# Fitting a minibinder to a dehydratase, swap by swap

The surface in question, on bacterial 4a-hydroxytetrahydrobiopterin dehydratase, consists of a helix, a loop and a strand. It offers aromatic and other nonpolar side chains, several asparagines, and backbone available for hydrogen bonding. A 73-residue minibinder covers it with strands of its own.

Target sequence: MIDRVLPWPPTADNKGITKEFIFENFDVAWAFMNEVAKIANQLDHHPDWSNVYNKVNITLSTHDEGKVTEKDTELALNIDLIEAKFKS

Starting binder: GDIIEFEAEFDGRRYRVRAERPSSAAADARPRHAAIIQDDGDTYTLIVAFLDSNGRYSMHFARVPRSDIEEIR

Structure prediction before any mutation:
């Protein structure tokens, strides 16, 4: 069961949060990933992520704690703000 | 680790980059896309997309000294 404040659904093992993003084409997906990378680097918290064509899958977790932390939720909220810039 | 060479983009320009292969990239994965995301003067931080044998990209960060990056004209 999702806790009340998680910005994305939890992973099946409840140790992370995950979201799939779908864009018009690869070029838009790649531009999105570049912006996410900038924020992840600034926050010093890096996603586990993959891409196939226009789909980007991002999973955030705090490996050394084995659970979702504020680092994960902060990054997730920033990523959602970035996505909004590409969904005009 | 092994030294790999790949092209990266920044602000509409292209760069040739030499970097150590990240240990977390699958052994058969190859770099296909990259971008400079932060300029720290003496070093750059890049994001590199490695394509595995299953056709899926994984994203890896790299930090590279300026001396290992050259603009392609």
């Amino acid at each position: 069961m999702i806790d009340r404040v998680l910005p994305w659904p939890p992973t099946a093992d409840n140790k992370g949060i995950t979201k799939e993003f779908i864009f018009e084409n690869f070029d838009v997906a790649w531009a999105f990933m570049n912006e996410v990378a900038k924020i992840a680097n600034q926050l010093d918290h890096h996603p586990d992520w993959s891409n196939v064509y226009n789909k980007v899958n991002i999973t955030l977790s705090t490996h050394d704690e084995g659970k979702v932390t504020e680092k994960d939720t902060e990054l997730a909220l920033n990523i959602d703000l970035i996505e909004a810039k590409f969904k005009s | 680790g092994d030294i790999i060479e790949f092209e990266a983009e920044f602000d509409g320009r292209r760069y040739r980059v030499r970097a150590e292969r990240p240990s977390s990239a699958a052994a058969d994965a190859r770099p296909r896309h990259a971008a400079i995301i932060q300029d720290d003067g003496d070093t750059y931080t890049l994001i590199v997309a490695f394509l595995d044998s299953n056709g899926r990209y994984s994203m890896h960060f790299a930090r590279v000294p300026r001396s290992d990056i050259e603009e392609i004209r």

Every structure and binding outcome here, however plausible, is computed rather than measured. In each round, a script makes one swap in the current lead, the best design so far.

## 1. S58N

Problem: Binder S58, on strand 5, only grazes target W49. Is it true that S58N weakens predicted binding?

Solution: No, predicted binding improves, and S58N carries forward. Asparagine brushes target S50 as well as W49, though such light contact hardly explains the gain.

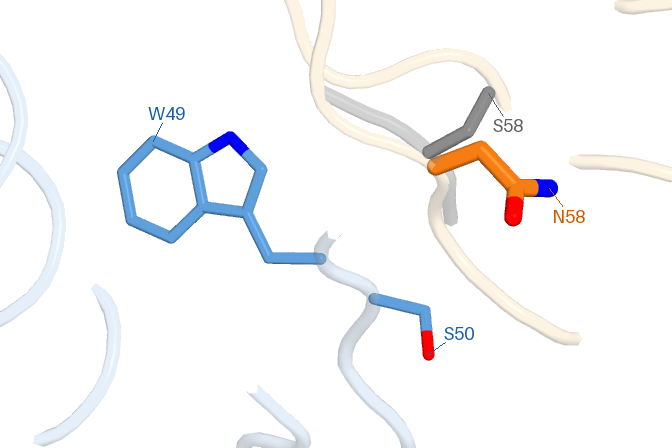
S58N beside target W49 and S50, with the old side chain gray, the new one orange and target residues blue. In every panel, a dashed line is a polar contact in that particular model; the text counts only contacts that most of the models share.

## 2. A34K

Problem: Binder A34, on strand 3, lightly touches target W30. Would dropping A34K mean missing a better binder?

Solution: No, drop it; predicted binding falls sharply. Lysine still only skims W30, but other contacts shift, and binder A49 loses W30. The long, charged side chain may disturb neighboring packing.

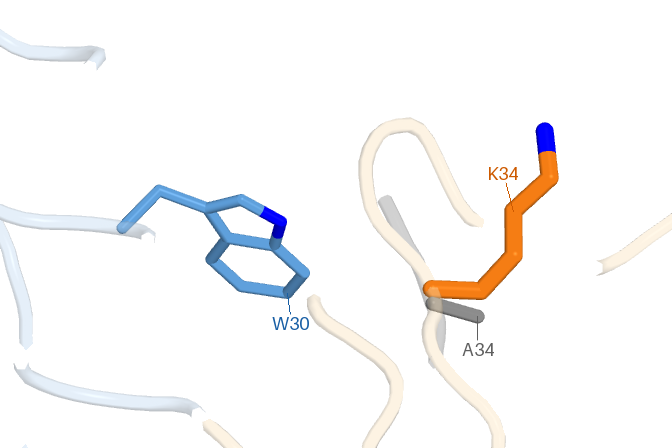
A34K beside target W30.

## 3. F61S

Problem: Binder F61, on strand 5, rests against target A37, H46, P47 and W49. F61S: keep or toss?

Solution: Toss; predicted binding is far worse, with no reliable placement on the target. Small, polar serine probably cannot replace a ring that bridges the target's helix, loop and strand.

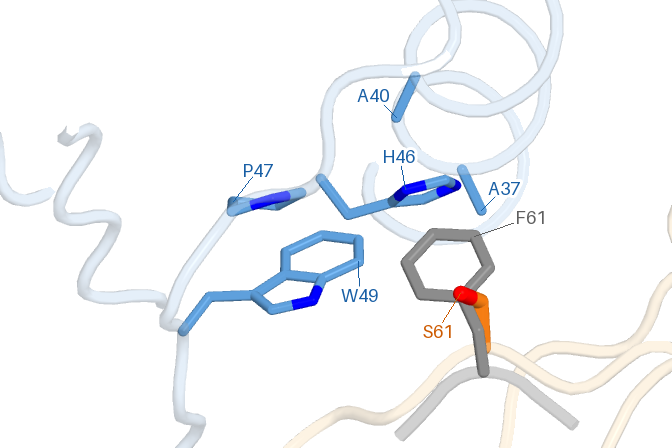
F61S among target A37, A40, H46, P47 and W49.

## 4. M59L

Problem: Binder M59, on strand 5, contacts target M33, W49 and N51 and shares a backbone hydrogen bond with W49. Where does M59L land relative to the current lead?

Solution: Above it in predicted binding, so M59L joins S58N. Leucine keeps M33, W49 and the backbone bond while trading N51 for S50. Nearby, binder I47 shifts from target W49 to W30 and N34. A compact, less flexible hydrophobe may fit this spot better.

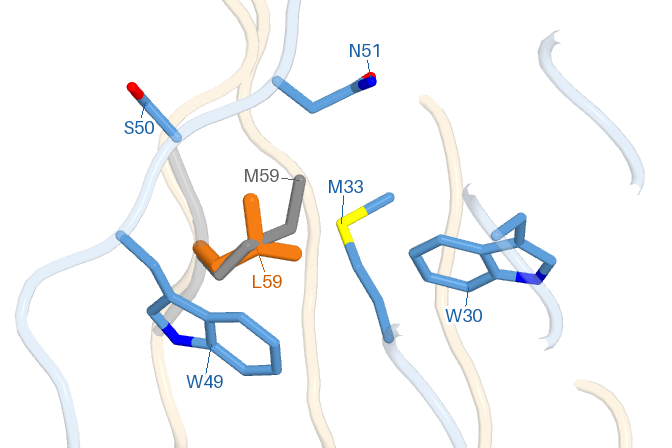
M59L with target W30, M33, W49, S50 and N51.

## 5. F61H

Problem: Binder F61 still lies against target A37, H46, P47 and W49. Is predicted binding worse or better with F61H?

Solution: Much worse, and phenylalanine stays. No dependable bound arrangement emerges. Histidine is aromatic but smaller and more polar, suggesting that a ring alone is not enough.

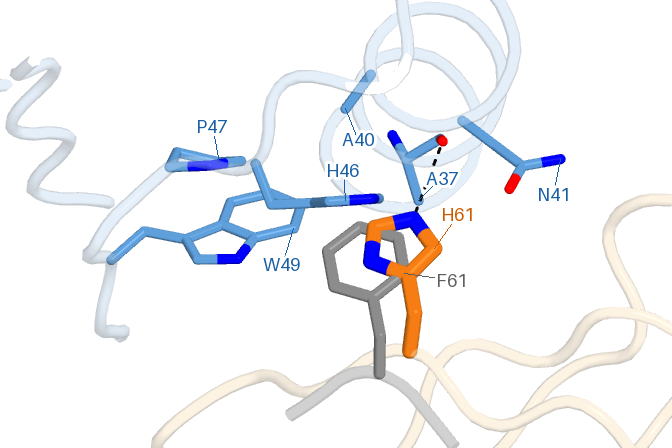
F61H near target A37, H46, P47 and W49.

## 6. R56W

Problem: Binder R56, on strand 5, leans on target S50 and V52. Does R56W reduce predicted affinity?

Solution: Yes, it does, so arginine stays. Tryptophan keeps those contacts and adds target N51 and N57. This largely polar patch may prefer a flexible, charged side chain to a bulky ring.

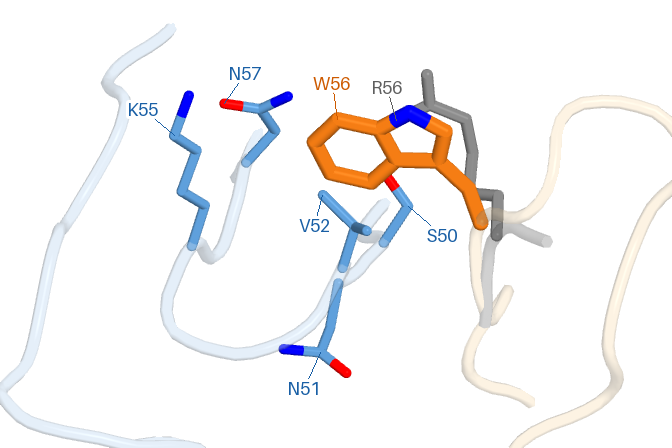
R56W with target S50, N51, V52, K55 and N57.

## 7. I37M

Problem: Binder I37, on strand 3, meets A37, K38 and N41 of the target helix. Is it true that I37M binds more poorly than the current lead?

Solution: Yes, far more poorly by prediction, and the swap is discarded. The binder's placement becomes uncertain. Methionine is also hydrophobic, but lacks the branch near the backbone that probably steadies both strand and packing.

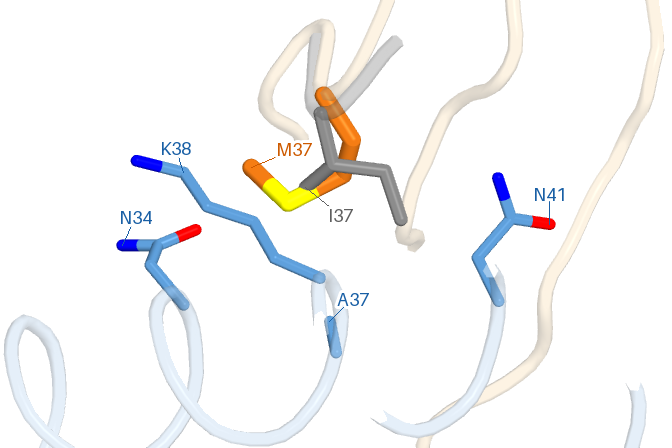
I37M beside target N34, A37, K38 and N41.

## 8. G55Q

Problem: Binder G55, on strand 5, just reaches target V52. Would skipping G55Q mean missing an improvement?

Solution: No, skip it; modelled binding declines steeply. Glutamine makes the same faint contact, so the interface offers no explanation. The backbone may need a conformation that glycine adopts more easily.

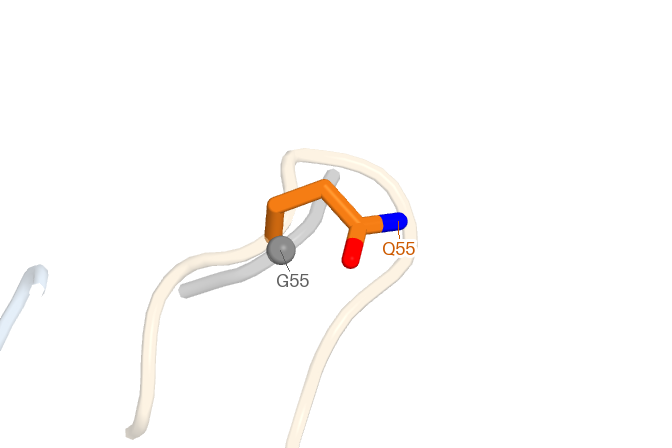
G55Q, with no target residue close enough to draw.

## 9. I37R

Problem: Binder I37 sits against target A37, K38 and N41. Keep or toss I37R?

Solution: Toss; expected binding is much weaker, and no convincing complex appears. Arginine could place positive charge near target K38, but neutral methionine also fails, so losing isoleucine's shape is the likelier shared cause.

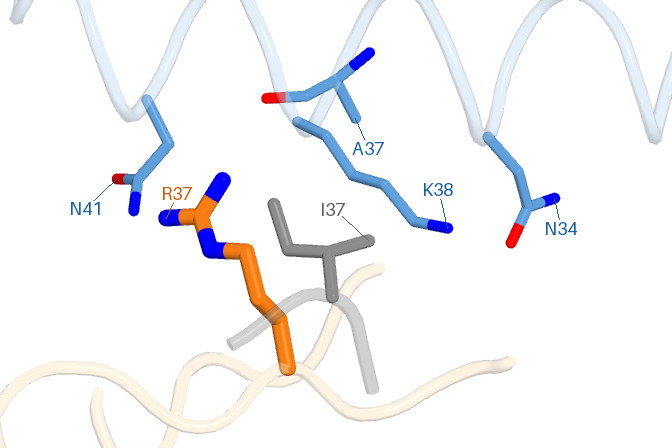
I37R laid onto the earlier design's pose, with target N34, A37, K38 and N41.

## 10. I47L

Problem: Binder I47, on strand 4, touches target W30, N34 and A37. Where does I47L stand against the current lead?

Solution: Above it in predicted binding, and I47L carries forward. Leucine keeps W30 and A37, leaves polar N34, and reaches target M33 and W49. Moving the branch outward seems to match the same volume to a more hydrophobic patch.

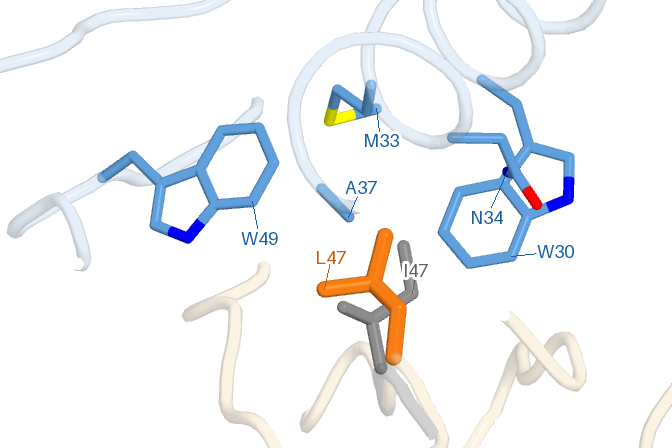
I47L among target W30, M33, N34, A37 and W49.

## 11. Y57F

Problem: Binder Y57, on strand 5, lies against target N51, and their backbones share a hydrogen bond. Is predicted binding better or worse with Y57F?

Solution: Worse, so tyrosine stays. Both interactions with N51 survive, but binder A49 loses target W30. The hydroxyl may help indirectly; the contacts do not show how.

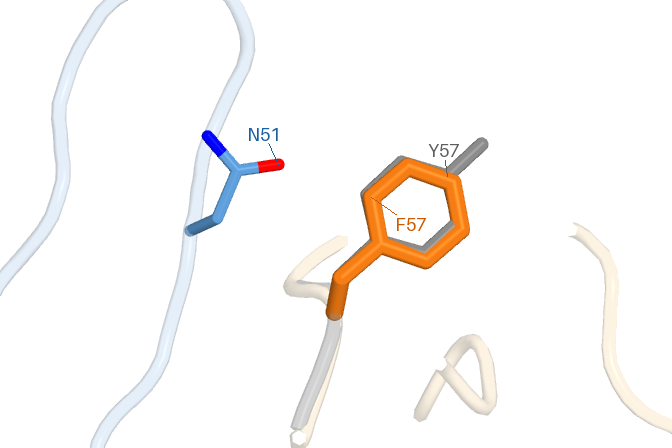
Y57F beside target N51.

## 12. L47F

Problem: Binder L47 nestles among target W30, M33, A37 and W49. Does L47F lower computed affinity?

Solution: Yes, greatly, and the current lead stands. The variant has no trustworthy docked position. Phenylalanine's rigid ring is probably too large for the space that leucine fills.

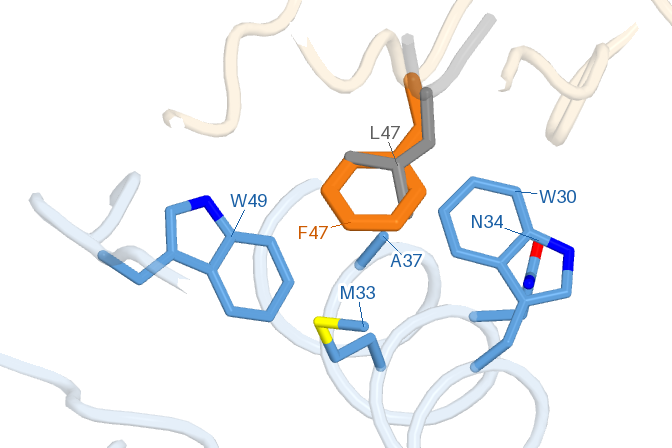
L47F with target W30, M33, N34, A37 and W49.

## 13. L47W

Problem: Binder L47 links target W30, M33 and A37 on the helix to W49 on the strand. Is it true that L47W weakens binding?

Solution: Yes, the predicted loss is large, and leucine remains. Again the binder cannot be placed reliably. An even bigger ring faring badly supports the idea of a size limit.

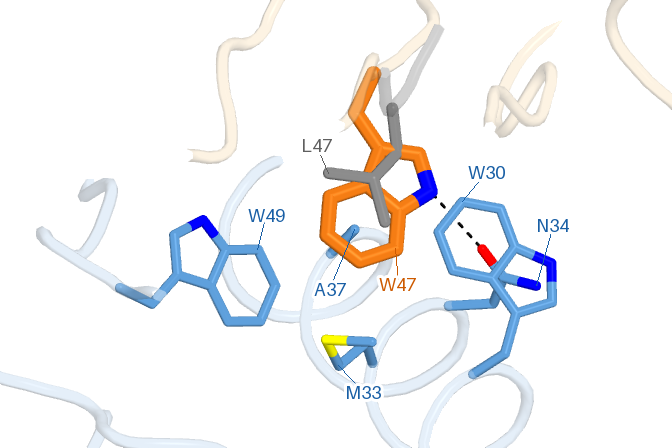
L47W near target W30, M33, N34, A37 and W49.

## 14. A35S

Problem: Binder A35, on strand 3, skims target W30 and N34. Would leaving out A35S cost us a better binder?

Solution: No, predicted binding is about the same, so alanine stays. Serine forms hydrogen bonds to both residues, but these may only repay the cost of shedding water.

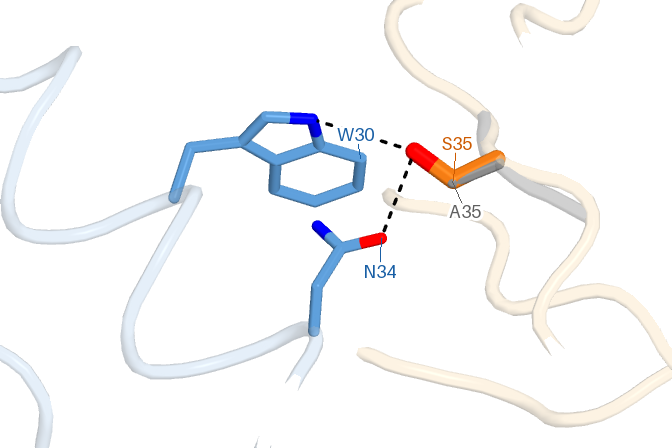
A35S beside target W30 and N34.

## 15. L51A

Problem: Binder L51, on strand 4, has no persistent contact with the target. L51A: keep or toss, binding-wise?

Solution: Either; predicted binding is essentially unchanged, and the current lead keeps leucine. Alanine makes no lasting contact either, which probably explains the tolerance. Binder Y57 picks up target F26 without evident benefit.

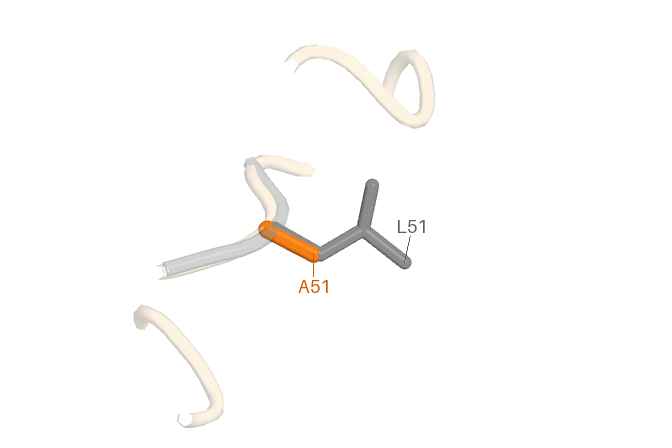
L51A, with no target residue near enough to show.

## 16. L59Y

Problem: Binder L59 contacts target M33, W49 and S50, with a backbone hydrogen bond to W49. Where does L59Y land relative to the current lead?

Solution: Far below it in predicted binding, so leucine stays. Tyrosine keeps those interactions, reaches target W30 and hydrogen-bonds to target N51. However, binder A49 loses W30 and binder Y57 loses its packing against N51, suggesting that the ring crowds its neighbors.

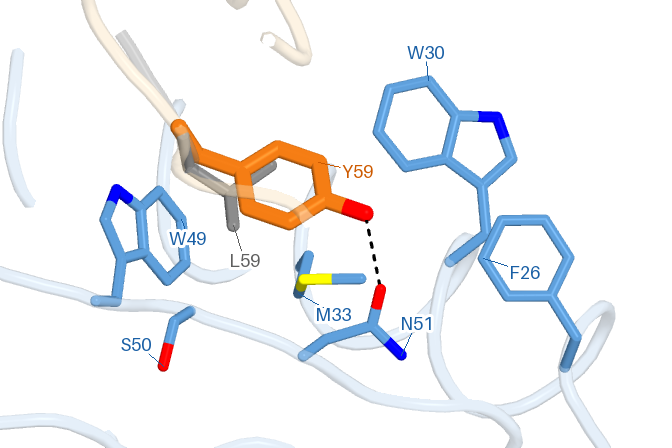
L59Y among target F26, W30, M33, W49, S50 and N51.

## 17. F61S

Problem: Binder F61, now accompanied by L47 and L59, touches target A37, H46 and W49. Is predicted binding worse or better with F61S in this setting?

Solution: Far worse again, and the swap is rejected. Serine retains only a glancing contact with H46. The leucines apparently cannot compensate for the missing nonpolar ring.

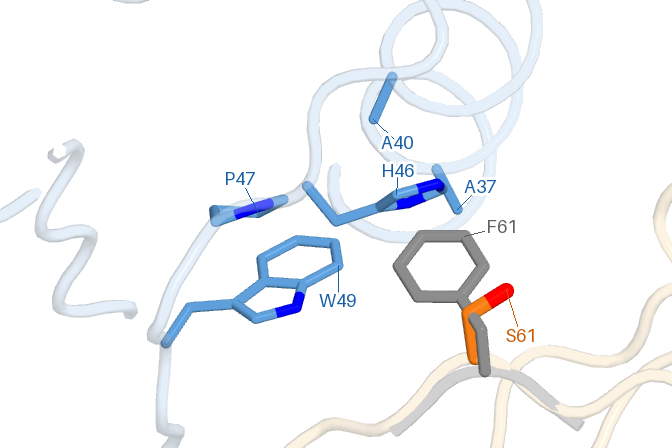
F61S with target A37, A40, H46, P47 and W49.

## What this target wants

The best design combines S58N, M59L and I47L. It is predicted to bind far better than the start, and its interface is modelled with confidence.

Final binder: GDIIEFEAEFDGRRYRVRAERPSSAAADARPRHAAIIQDDGDTYTLLVAFLDSNGRYNLHFARVPRSDIEEIR

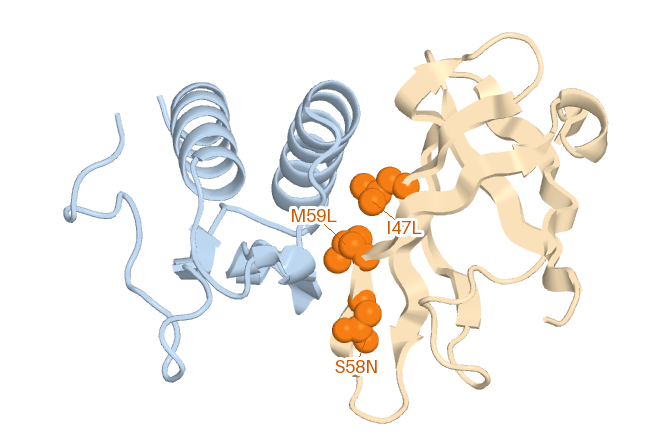
The final complex, with the target pale blue, the binder pale orange and the side chains changed by S58N, M59L and I47L as orange spheres.

The predictions favor a closely fitted hydrophobic center over target W30, M33, A37 and W49. On the binder, that means leucine at 47 and 59, phenylalanine at 61, and branched isoleucine at 37 against the target helix.

Along the target strand, binder Y57 and L59 make backbone hydrogen bonds to N51 and W49, respectively. In this stretch of the binder, the predictions prefer glycine at 55, arginine at 56, tyrosine at 57 and asparagine at 58. Other modelled contacts go untested: binder E9 hydrogen-bonds to target W30, binder H33 and A49 rest against that same ring, and binder Q38 and R63 hydrogen-bond to target N41.

The predictions argue against aromatic bulk at binder positions 47, 56 and 59, smaller polar residues at 61, long flexible side chains at 37, and lysine at 34. A35S and L51A are tolerated without gain. On this surface, side-chain fit appears to matter more than extra contacts or hydrogen bonds.